# Side-chain substitutions in a minibinder against a flavoprotein domain-containing protein

The target was a flavoprotein domain-containing protein from Protostomia.

Target sequence: MGTCSRRLNLLLGVTGSVAAIKVSELVQLFNDKNFNIIIIPTKASQYFMKLDEQSNIQHGIINDLTANKNEVKNLYFLDEDEWLTWHERNDPILHIELRNWADICLIAPLDANTLAKLSNGLCDNLLTNVVRAWDIRNKLLFLAPAMNTYMYEHPLTRKQLDILKTFGYIEIESIEKTLMCGQKGLGAMSSTQTIVDTIISRLAERT

Starting minibinder: GAAEEIYDEFVDKTMELQEEMFEEMKEAFQKAKEDLDSEEGKKKLEEAKKKIQEKDAKEFQELVKNYMKKLEEEEEAANQ

The two are predicted to dock like this:
């Protein structure tokens, strides 16, 4: 087979952590690696970032996922989008179309609230619905935890991360850093470069 | 191996559960469709969605519990 430069489709879940301010940097680094990116921000993440103020990231529509797969570069979808576009039983379902569009998923930052939902199966927003429908047998999903040190050190945090790892999800471990709240300790999101390098390395390991 | 079969069964069961849950969601939306302009209709839909989500979460937790138990049992058998 000759050289093929097909772009990979990354689904980026962004949850409620100060590390969400790093999303534009992540998008640029993945774009430099020739990824198409769709962002799913939780409502909590929007406290830390305003996607509608980013000129290189556009609010998507569901037809972008089917008609323009290879030309989708940087889009975002909100929780509200799923049911606004669904009117009849045979209409496309947004979280299924996102799951089908994506080659890989990254949740960065992964806050404590979403970690709890994923490990306990509560599917109450777009991101949790996508992850619950994820093709875990065939597609990689990466978790980059980010929370204050006291939340990170809580016994539930490791337990919940370990549950998700038994599903085959890949943890990109937190680091020590001064958080936006001024505390020092483990719990900060890994650097954006480390996240990108880890994902590229794991993709290269796949047959 | 046996661990891969345990994983595959877990994945199959969670996929089936997801399909069932979302079919219930579609039914709830269809039943509420004509009343979505009213506050009462919106509230009834949210209550129905919440019940579906909670039922689904409980079933998911049971699938995870059984999956992890099977993995533990397989590990013990392999160590004998």
């Amino acid at each position: 087979m000759g050289t093929c430069s097909r772009r990979l489709n990354l689904l980026l879940g962004v949850t409620g952590s100060v590390a969400a301010i790093k999303v534009s940097e992540l998008v640029q680094l993945f774009n430099d690696k020739n990824f198409n990116i769709i962002i799913i921000p939780t409502k909590a993440s929007q406290y830390f970032m305003k996607l509608d103020e980013q000129s290189n990231i556009q609010h998507g529509i569901i037809n972008d996922l089917t008609a323009n797969k290879n030309e989708v570069k940087n889009l975002y979808f909100l929780d509200e989008d799923e049911w606004l576009t669904w009117h009849e039983r045979n209409d496309p379902i947004l979280h299924i179309e996102l799951r089908n569009w994506a080659d890989i998923c990254l949740i960065a930052p992964l806050d404590a609230n979403t970690l709890a939902k994923l490990s306990n199966g509560l599917c109450d927003n777009l991101l949790t619905n996508v992850v619950r429908a994820w093709d875990i047998r065939n597609k990689l999903l990466f978790l980059a935890p980010a929370m204050n040190t006291y939340m990170y050190e809580h016994p539930l945090t490791r337990k919940q991360l370990d549950i998700l790892k038994t599903f085959g999800y890949i943890e990109i471990e937190s680091i020590e850093k001064t958080l936006m709240c001024g505390q020092k300790g483990l719990g900060a999101m890994s650097s954006t470069q480390t996240i990108v390098d880890t994902i590229i390395s794991r993709l290269a390991e796949r047959t | 191996g046996a661990a891969e079969e345990i994983y595959d069964e877990f994945v199959d069961k969670t996929m089936e559960l997801q399909e069932e849950m979302f079919e219930e969601m579609k039914e709830a939306f269809q039943k509420a469709k004509e009343d979505l302009d009213s506050e009462e209709g919106k509230k009834k839909l949210e209550e129905a969605k919440k019940k579906i989500q909670e039922k689904d979460a409980k079933e998911f937790q049971e699938l995870v519990k059984n999956y992890m138990k099977k993995l533990e049992e397989e590990e013990e058998a392999a160590n004998q």

All structures and binding effects described here were inferred by computation, and none was measured.

## Helix 1 and the target's tryptophans

Variant 1 combined Y7M, E23Q and A57L, and was predicted to be severely damaging. In the starting binder, Tyr7 packed against target Ile136 and Phe167 and hydrogen-bonded to their backbone, while Glu23 formed a salt bridge with target Arg89. Methionine lacks the hydroxyl, glutamine lacks the charge, and leucine adds bulk near target Asn120 to Leu122. The variant could not be placed reliably on the target, so the cause remained uncertain. The starting design stayed as the current lead.

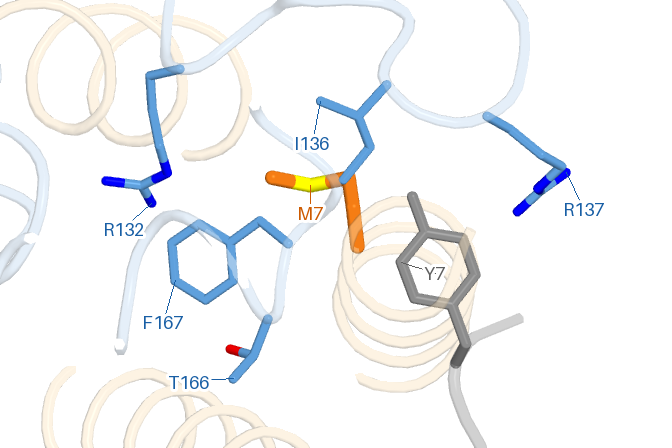
Y7M overlaid on the earlier design's pose near target Ile136 and Phe167, with the old side chain gray, the new one orange and target residues blue. Here and below, any dashes link polar atoms that lie close in one sampled model; the description keeps to bonds found in a majority of the models.

Variant 2, with E23Y and F29M, gave a large predicted loss. Binder Tyr23 only grazed target Arg89, where glutamate had paired with it. Binder Phe29 had rested on target Trp83 and Trp86, but methionine reached only Trp83, and binder Lys33 lost its hydrogen bond to the backbone of target His87. Both charge pairing and aromatic packing may have mattered.

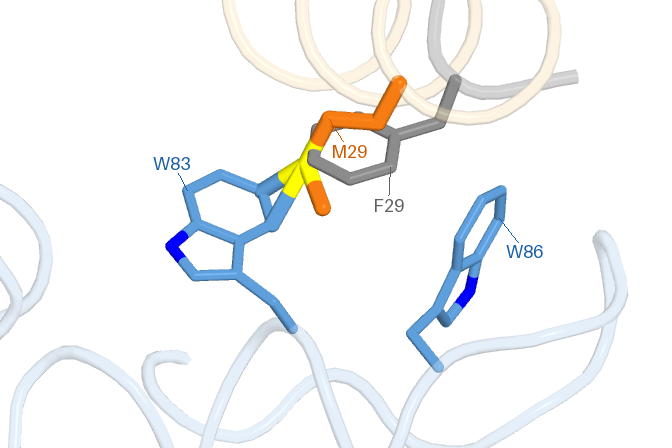
F29M beside target Trp83 and Trp86.

Variant 3 carried E27A, F29W and Y67T, and was far inferior by the score. Binder Trp29 retained both target tryptophans, and Ala27 gave up only a marginal contact with target Arg89. The clearest change was at binder position 67, where tyrosine had packed on target Thr166 and hydrogen-bonded to its backbone. Threonine, probably too short, made no lasting contact.

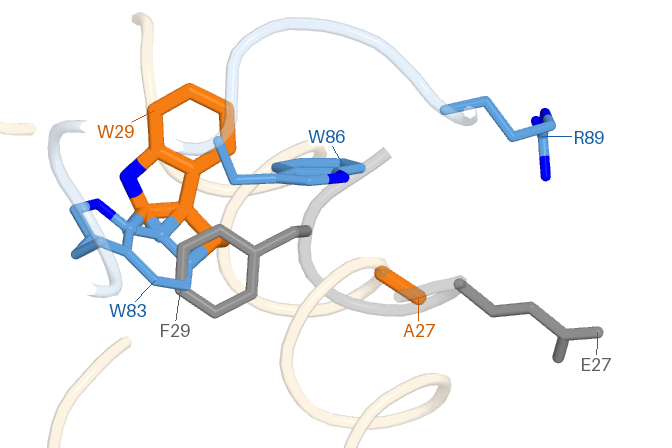
F29W and E27A with target Trp83, Trp86 and Arg89.

For variant 4, comprising F10L, Q18D and F29M, the predicted effect was strongly negative. No dependable binding arrangement emerged, leaving only the old contacts as evidence. Binder Phe10 had packed on target Phe167, and Gln18 had hydrogen-bonded to target His95 while resting on Ala133. Losing the aromatic rings, or placing a short, charged aspartate in the interface, could each have been costly.

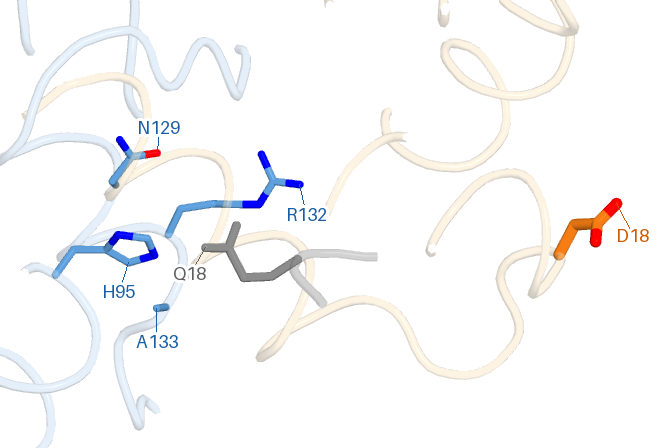
Q18D overlaid on the earlier design's pose near target His95, Asn129, Arg132 and Ala133.

## Around target Arg89, Arg132 and Asn120

L17F and E27R made variant 5 plainly inferior by the score. Like the leucine before it, binder Phe17 merely brushed target Arg132. Binder Arg27 found no stable partner, and the binder lost both the Glu23 salt bridge to target Arg89 and the Lys33 hydrogen bond to target His87. A new positive charge near Arg89 may have unsettled this region.

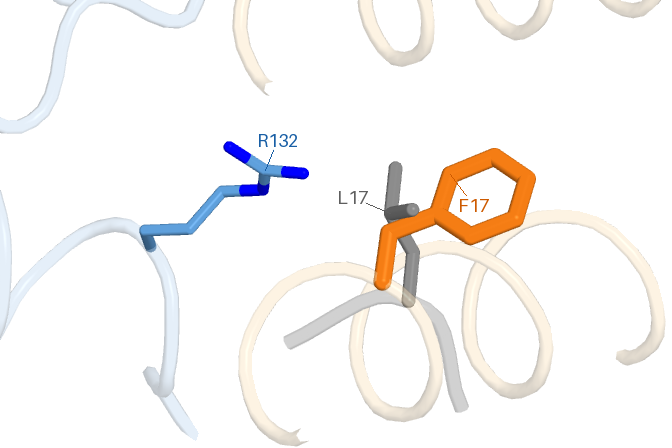
L17F beside target Arg132.

Variant 6 introduced E23D, K26N and F60Y, at a large predicted loss. The new binder residues looked adequate: Asp23 kept the salt bridge to target Arg89, Asn26 hydrogen-bonded to target Trp86, and Tyr60 retained phenylalanine's packing partners. However, position 26 no longer reached target Ile93. Binder Gln18, Phe22 and Gln30 also lost contacts with target His95, Trp83 and Trp86, respectively. This suggested a less favorable seating of helix 1, despite some new packing elsewhere.

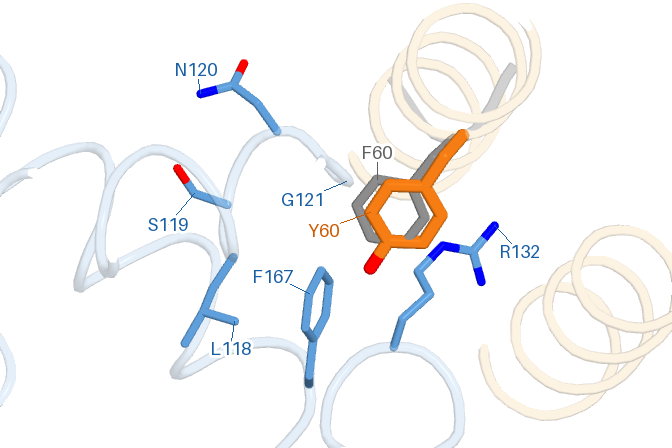
F60Y among target Asn120, Gly121, Arg132 and Phe167.

The combination of K26F, E27D and D56E in variant 7 was predicted to be highly damaging. Binder Phe26 packed on target Trp86, Glu88 and Arg89 but missed Ile93, while Asp27 had no persistent contact. Binder Phe22 and Met25 left target Trp83, and Gln30 left Trp86. Binder Glu56 also failed to reproduce aspartate's salt bridge with target Arg132, a reminder that conserving charge need not conserve geometry.

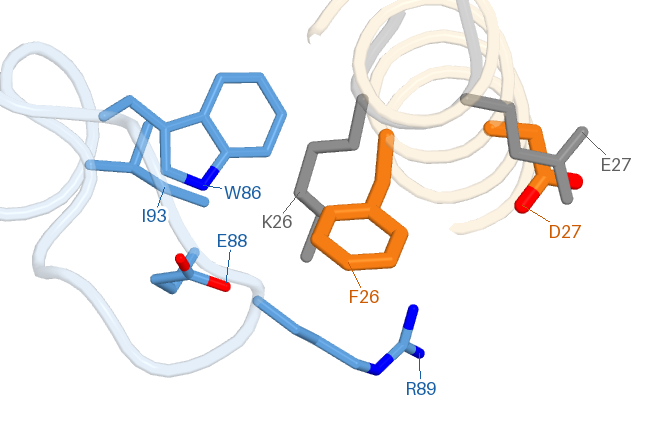
K26F and E27D near target Trp86, Glu88, Arg89 and Ile93.

Variant 8 paired F10R with Q61Y and was far inferior by the score. It placed a charge where binder Phe10 had met target Phe167, and a bulky ring where binder Gln61 had hydrogen-bonded to the backbone of target Asn120. Either could have disrupted the fit, but the modelled complex was too uncertain to tell.

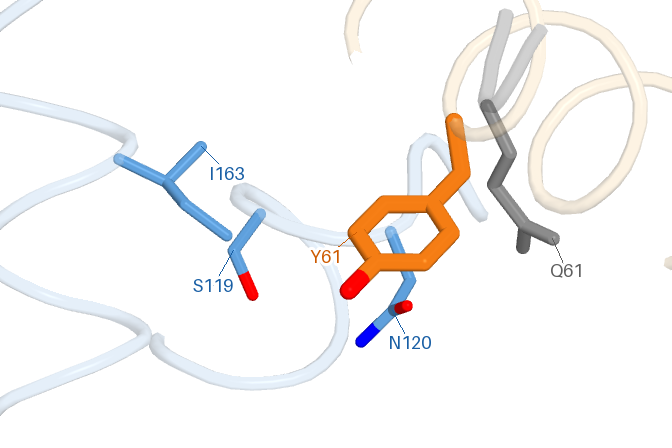
Q61Y overlaid on the earlier design's pose near target Ser119, Asn120 and Ile163.

## The Phe167 patch, His95 and the Arg89 loop

In variant 9, Y7R and D12Y were predicted to be tolerated, with essentially no change, and were not carried forward. Binder Arg7 still packed on target Phe167 but lost tyrosine's backbone hydrogen bonds and its contact with Ile136. Binder Tyr12 abandoned the salt bridge to target Arg137. These interactions therefore seemed dispensable here, although new packing of binder Leu71 on target Thr166 may have compensated.

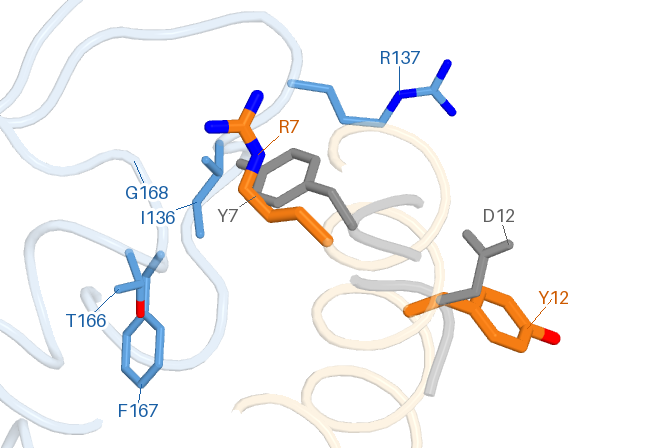
Y7R and D12Y near target Ile136, Arg137 and Phe167.

Variant 10, with Q18R and F60Y, was level with the current lead by the score and did not replace it. Binder Arg18 preserved the hydrogen bond to target His95 and added packing on Arg132. Binder Tyr60 lost target Phe167 but kept its other partners. The result suggested that F60Y alone did not account for the predicted loss in variant 6.

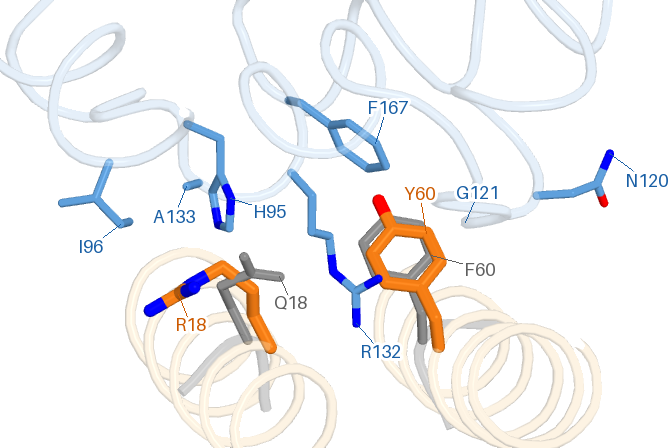
F60Y and Q18R among target His95, Asn120, Arg132, Ala133 and Phe167.

Y7F, K26E and A57E gave variant 11 a strongly negative predicted effect. Binder Phe7 kept its packing but, lacking a hydroxyl, lost its hydrogen bonds, and Glu57 packed on target Leu122. Binder Glu26 turned a like-charge approach to target Arg89 into a salt bridge, yet left Trp86 and Ile93. Meanwhile, binder Glu23 lost its own bridge to Arg89, Gln18 its bond to target His95, and Phe22 its packing on target Trp83. The new charge pair apparently came at the expense of existing interactions.

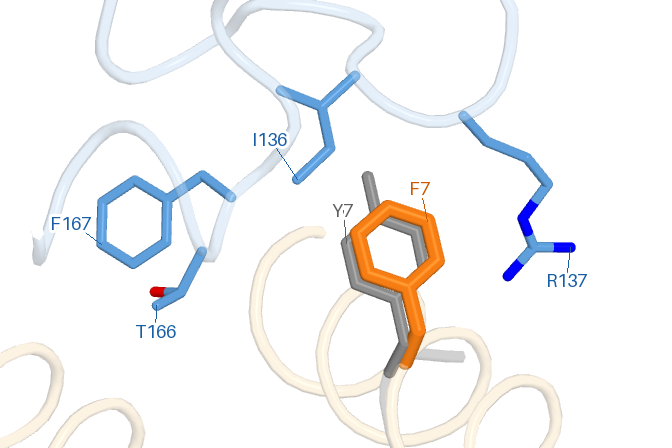
Y7F beside target Ile136, Arg137, Thr166 and Phe167.

Variant 12 combined E23L, K26H and F29L, and a large loss was predicted. Binder Leu23 touched target Arg89 without pairing with its charge, His26 kept target Trp86 but missed Ile93, and Leu29 reached only target Trp83. Binder Gln30 and Lys33 lost their hold on target Trp86 and His87. Added packing elsewhere along helix 1 evidently did not compensate.

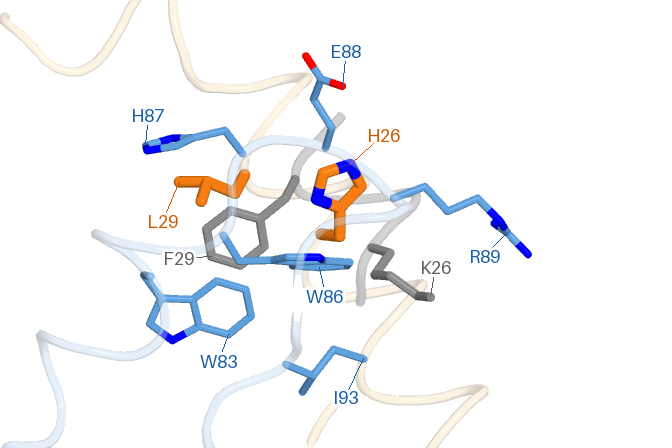
K26H and F29L near target Trp83, Trp86, Arg89 and Ile93.

F10W and V64D, in variant 13, were predicted to be severely damaging. Binder Trp10 spread across target Ile136 and Phe167, while binder Tyr7 lost its interactions with Phe167 and Val11 left Ile136, consistent with crowding by the larger ring. Binder Asp64 gained a salt bridge to target Arg132 but lay against Phe167, where shielding a carboxylate from water was probably costly.

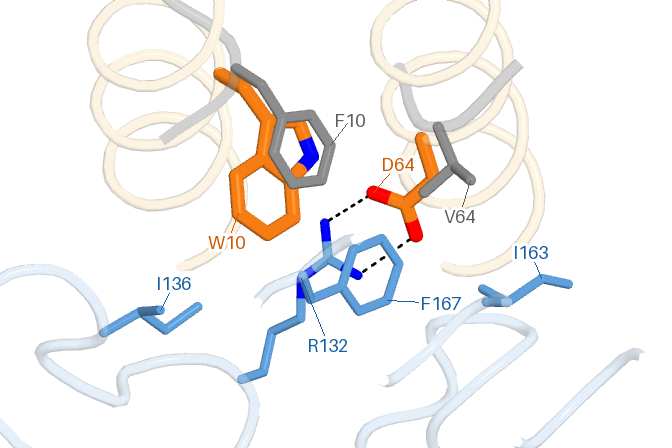
V64D and F10W around target Arg132, Ile136, Ile163 and Phe167.

For variant 14, with Y7H and F29Y, the predicted effect was clearly positive. Binder His7 retained packing on target Phe167 and the hydrogen bond to its backbone, though both it and Val11 lost target Ile136. Binder Tyr29 packed on target Trp83 but not Trp86. These reduced contacts did not explain the predicted gain, and neither substitution could be credited alone. Both were carried forward in the new current lead.

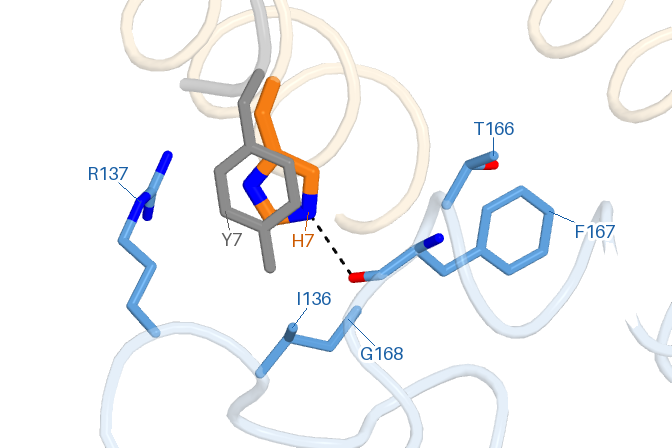
Y7H near target Ile136, Thr166 and Phe167.

Variant 15 added Q18H, E27D and L45Y, and was plainly superior to that lead by the score. Binder His18 kept the hydrogen bond to target His95 and the packing on Arg132, and also reached Asn129. Binder Asp27 formed a salt bridge with target Arg89, which it had not done in variant 7, suggesting dependence on its neighbors. Binder Tyr45 only skimmed target Trp83, while Val11 and Tyr29 regained target Ile136 and Trp86, respectively. Any of these changes may have contributed, and all three substitutions were retained.

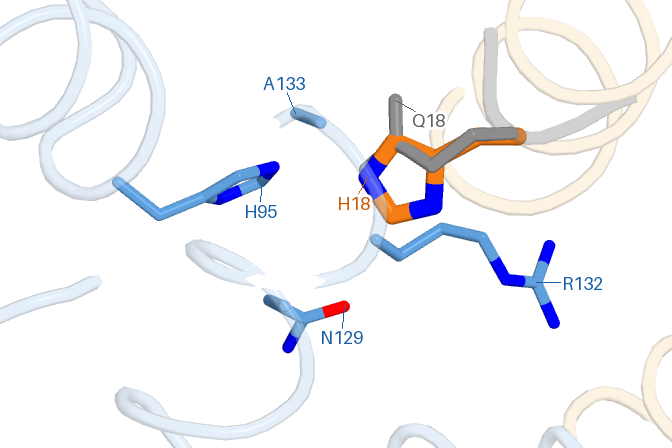
Q18H among target His95, Asn129, Arg132 and Ala133.

## The interface as a whole

Variant 15 was the best design overall. It carried Y7H, Q18H, E27D, F29Y and L45Y, had a confidently modelled interface, and was far superior to the start by the score.

Final minibinder: GAAEEIHDEFVDKTMELHEEMFEEMKDAYQKAKEDLDSEEGKKKYEEAKKKIQEKDAKEFQELVKNYMKKLEEEEEAANQ

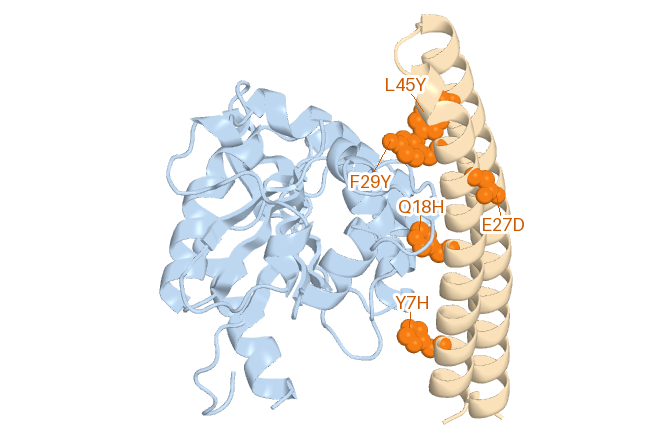
The final complex, with the target pale blue, the binder pale orange and the side chains that differ from the start as orange spheres.

Because every variant combined substitutions, preferences at single positions remained inferences. Around target Phe167, the predictions favored a hydrophobic cluster of binder Phe10, Phe60 and Val64, bordered by rings that could hydrogen-bond to the target backbone, His7 and Tyr67. Around target Trp83, Trp86 and Ile93, they favored binder Phe22, Met25, the long side chain of Lys26, and phenylalanine or tyrosine at position 29.

Among polar contacts, the predictions favored a hydrogen-bonding partner for target His95 at binder position 18, and binder Gln61 against target Asn120. They also favored binder Glu23 and Asp27 facing target Arg89, and binder Asp56 facing target Arg132. The bridge from binder Asp12 to target Arg137 appeared less important.

The predictions argued against replacing binder Phe10 or Lys26, shortening Tyr67, removing the acid at position 23 or the ring at 29, and placing charge at 64 or positive charge at 27. Above all, they favored adding contacts while preserving the packing already in place.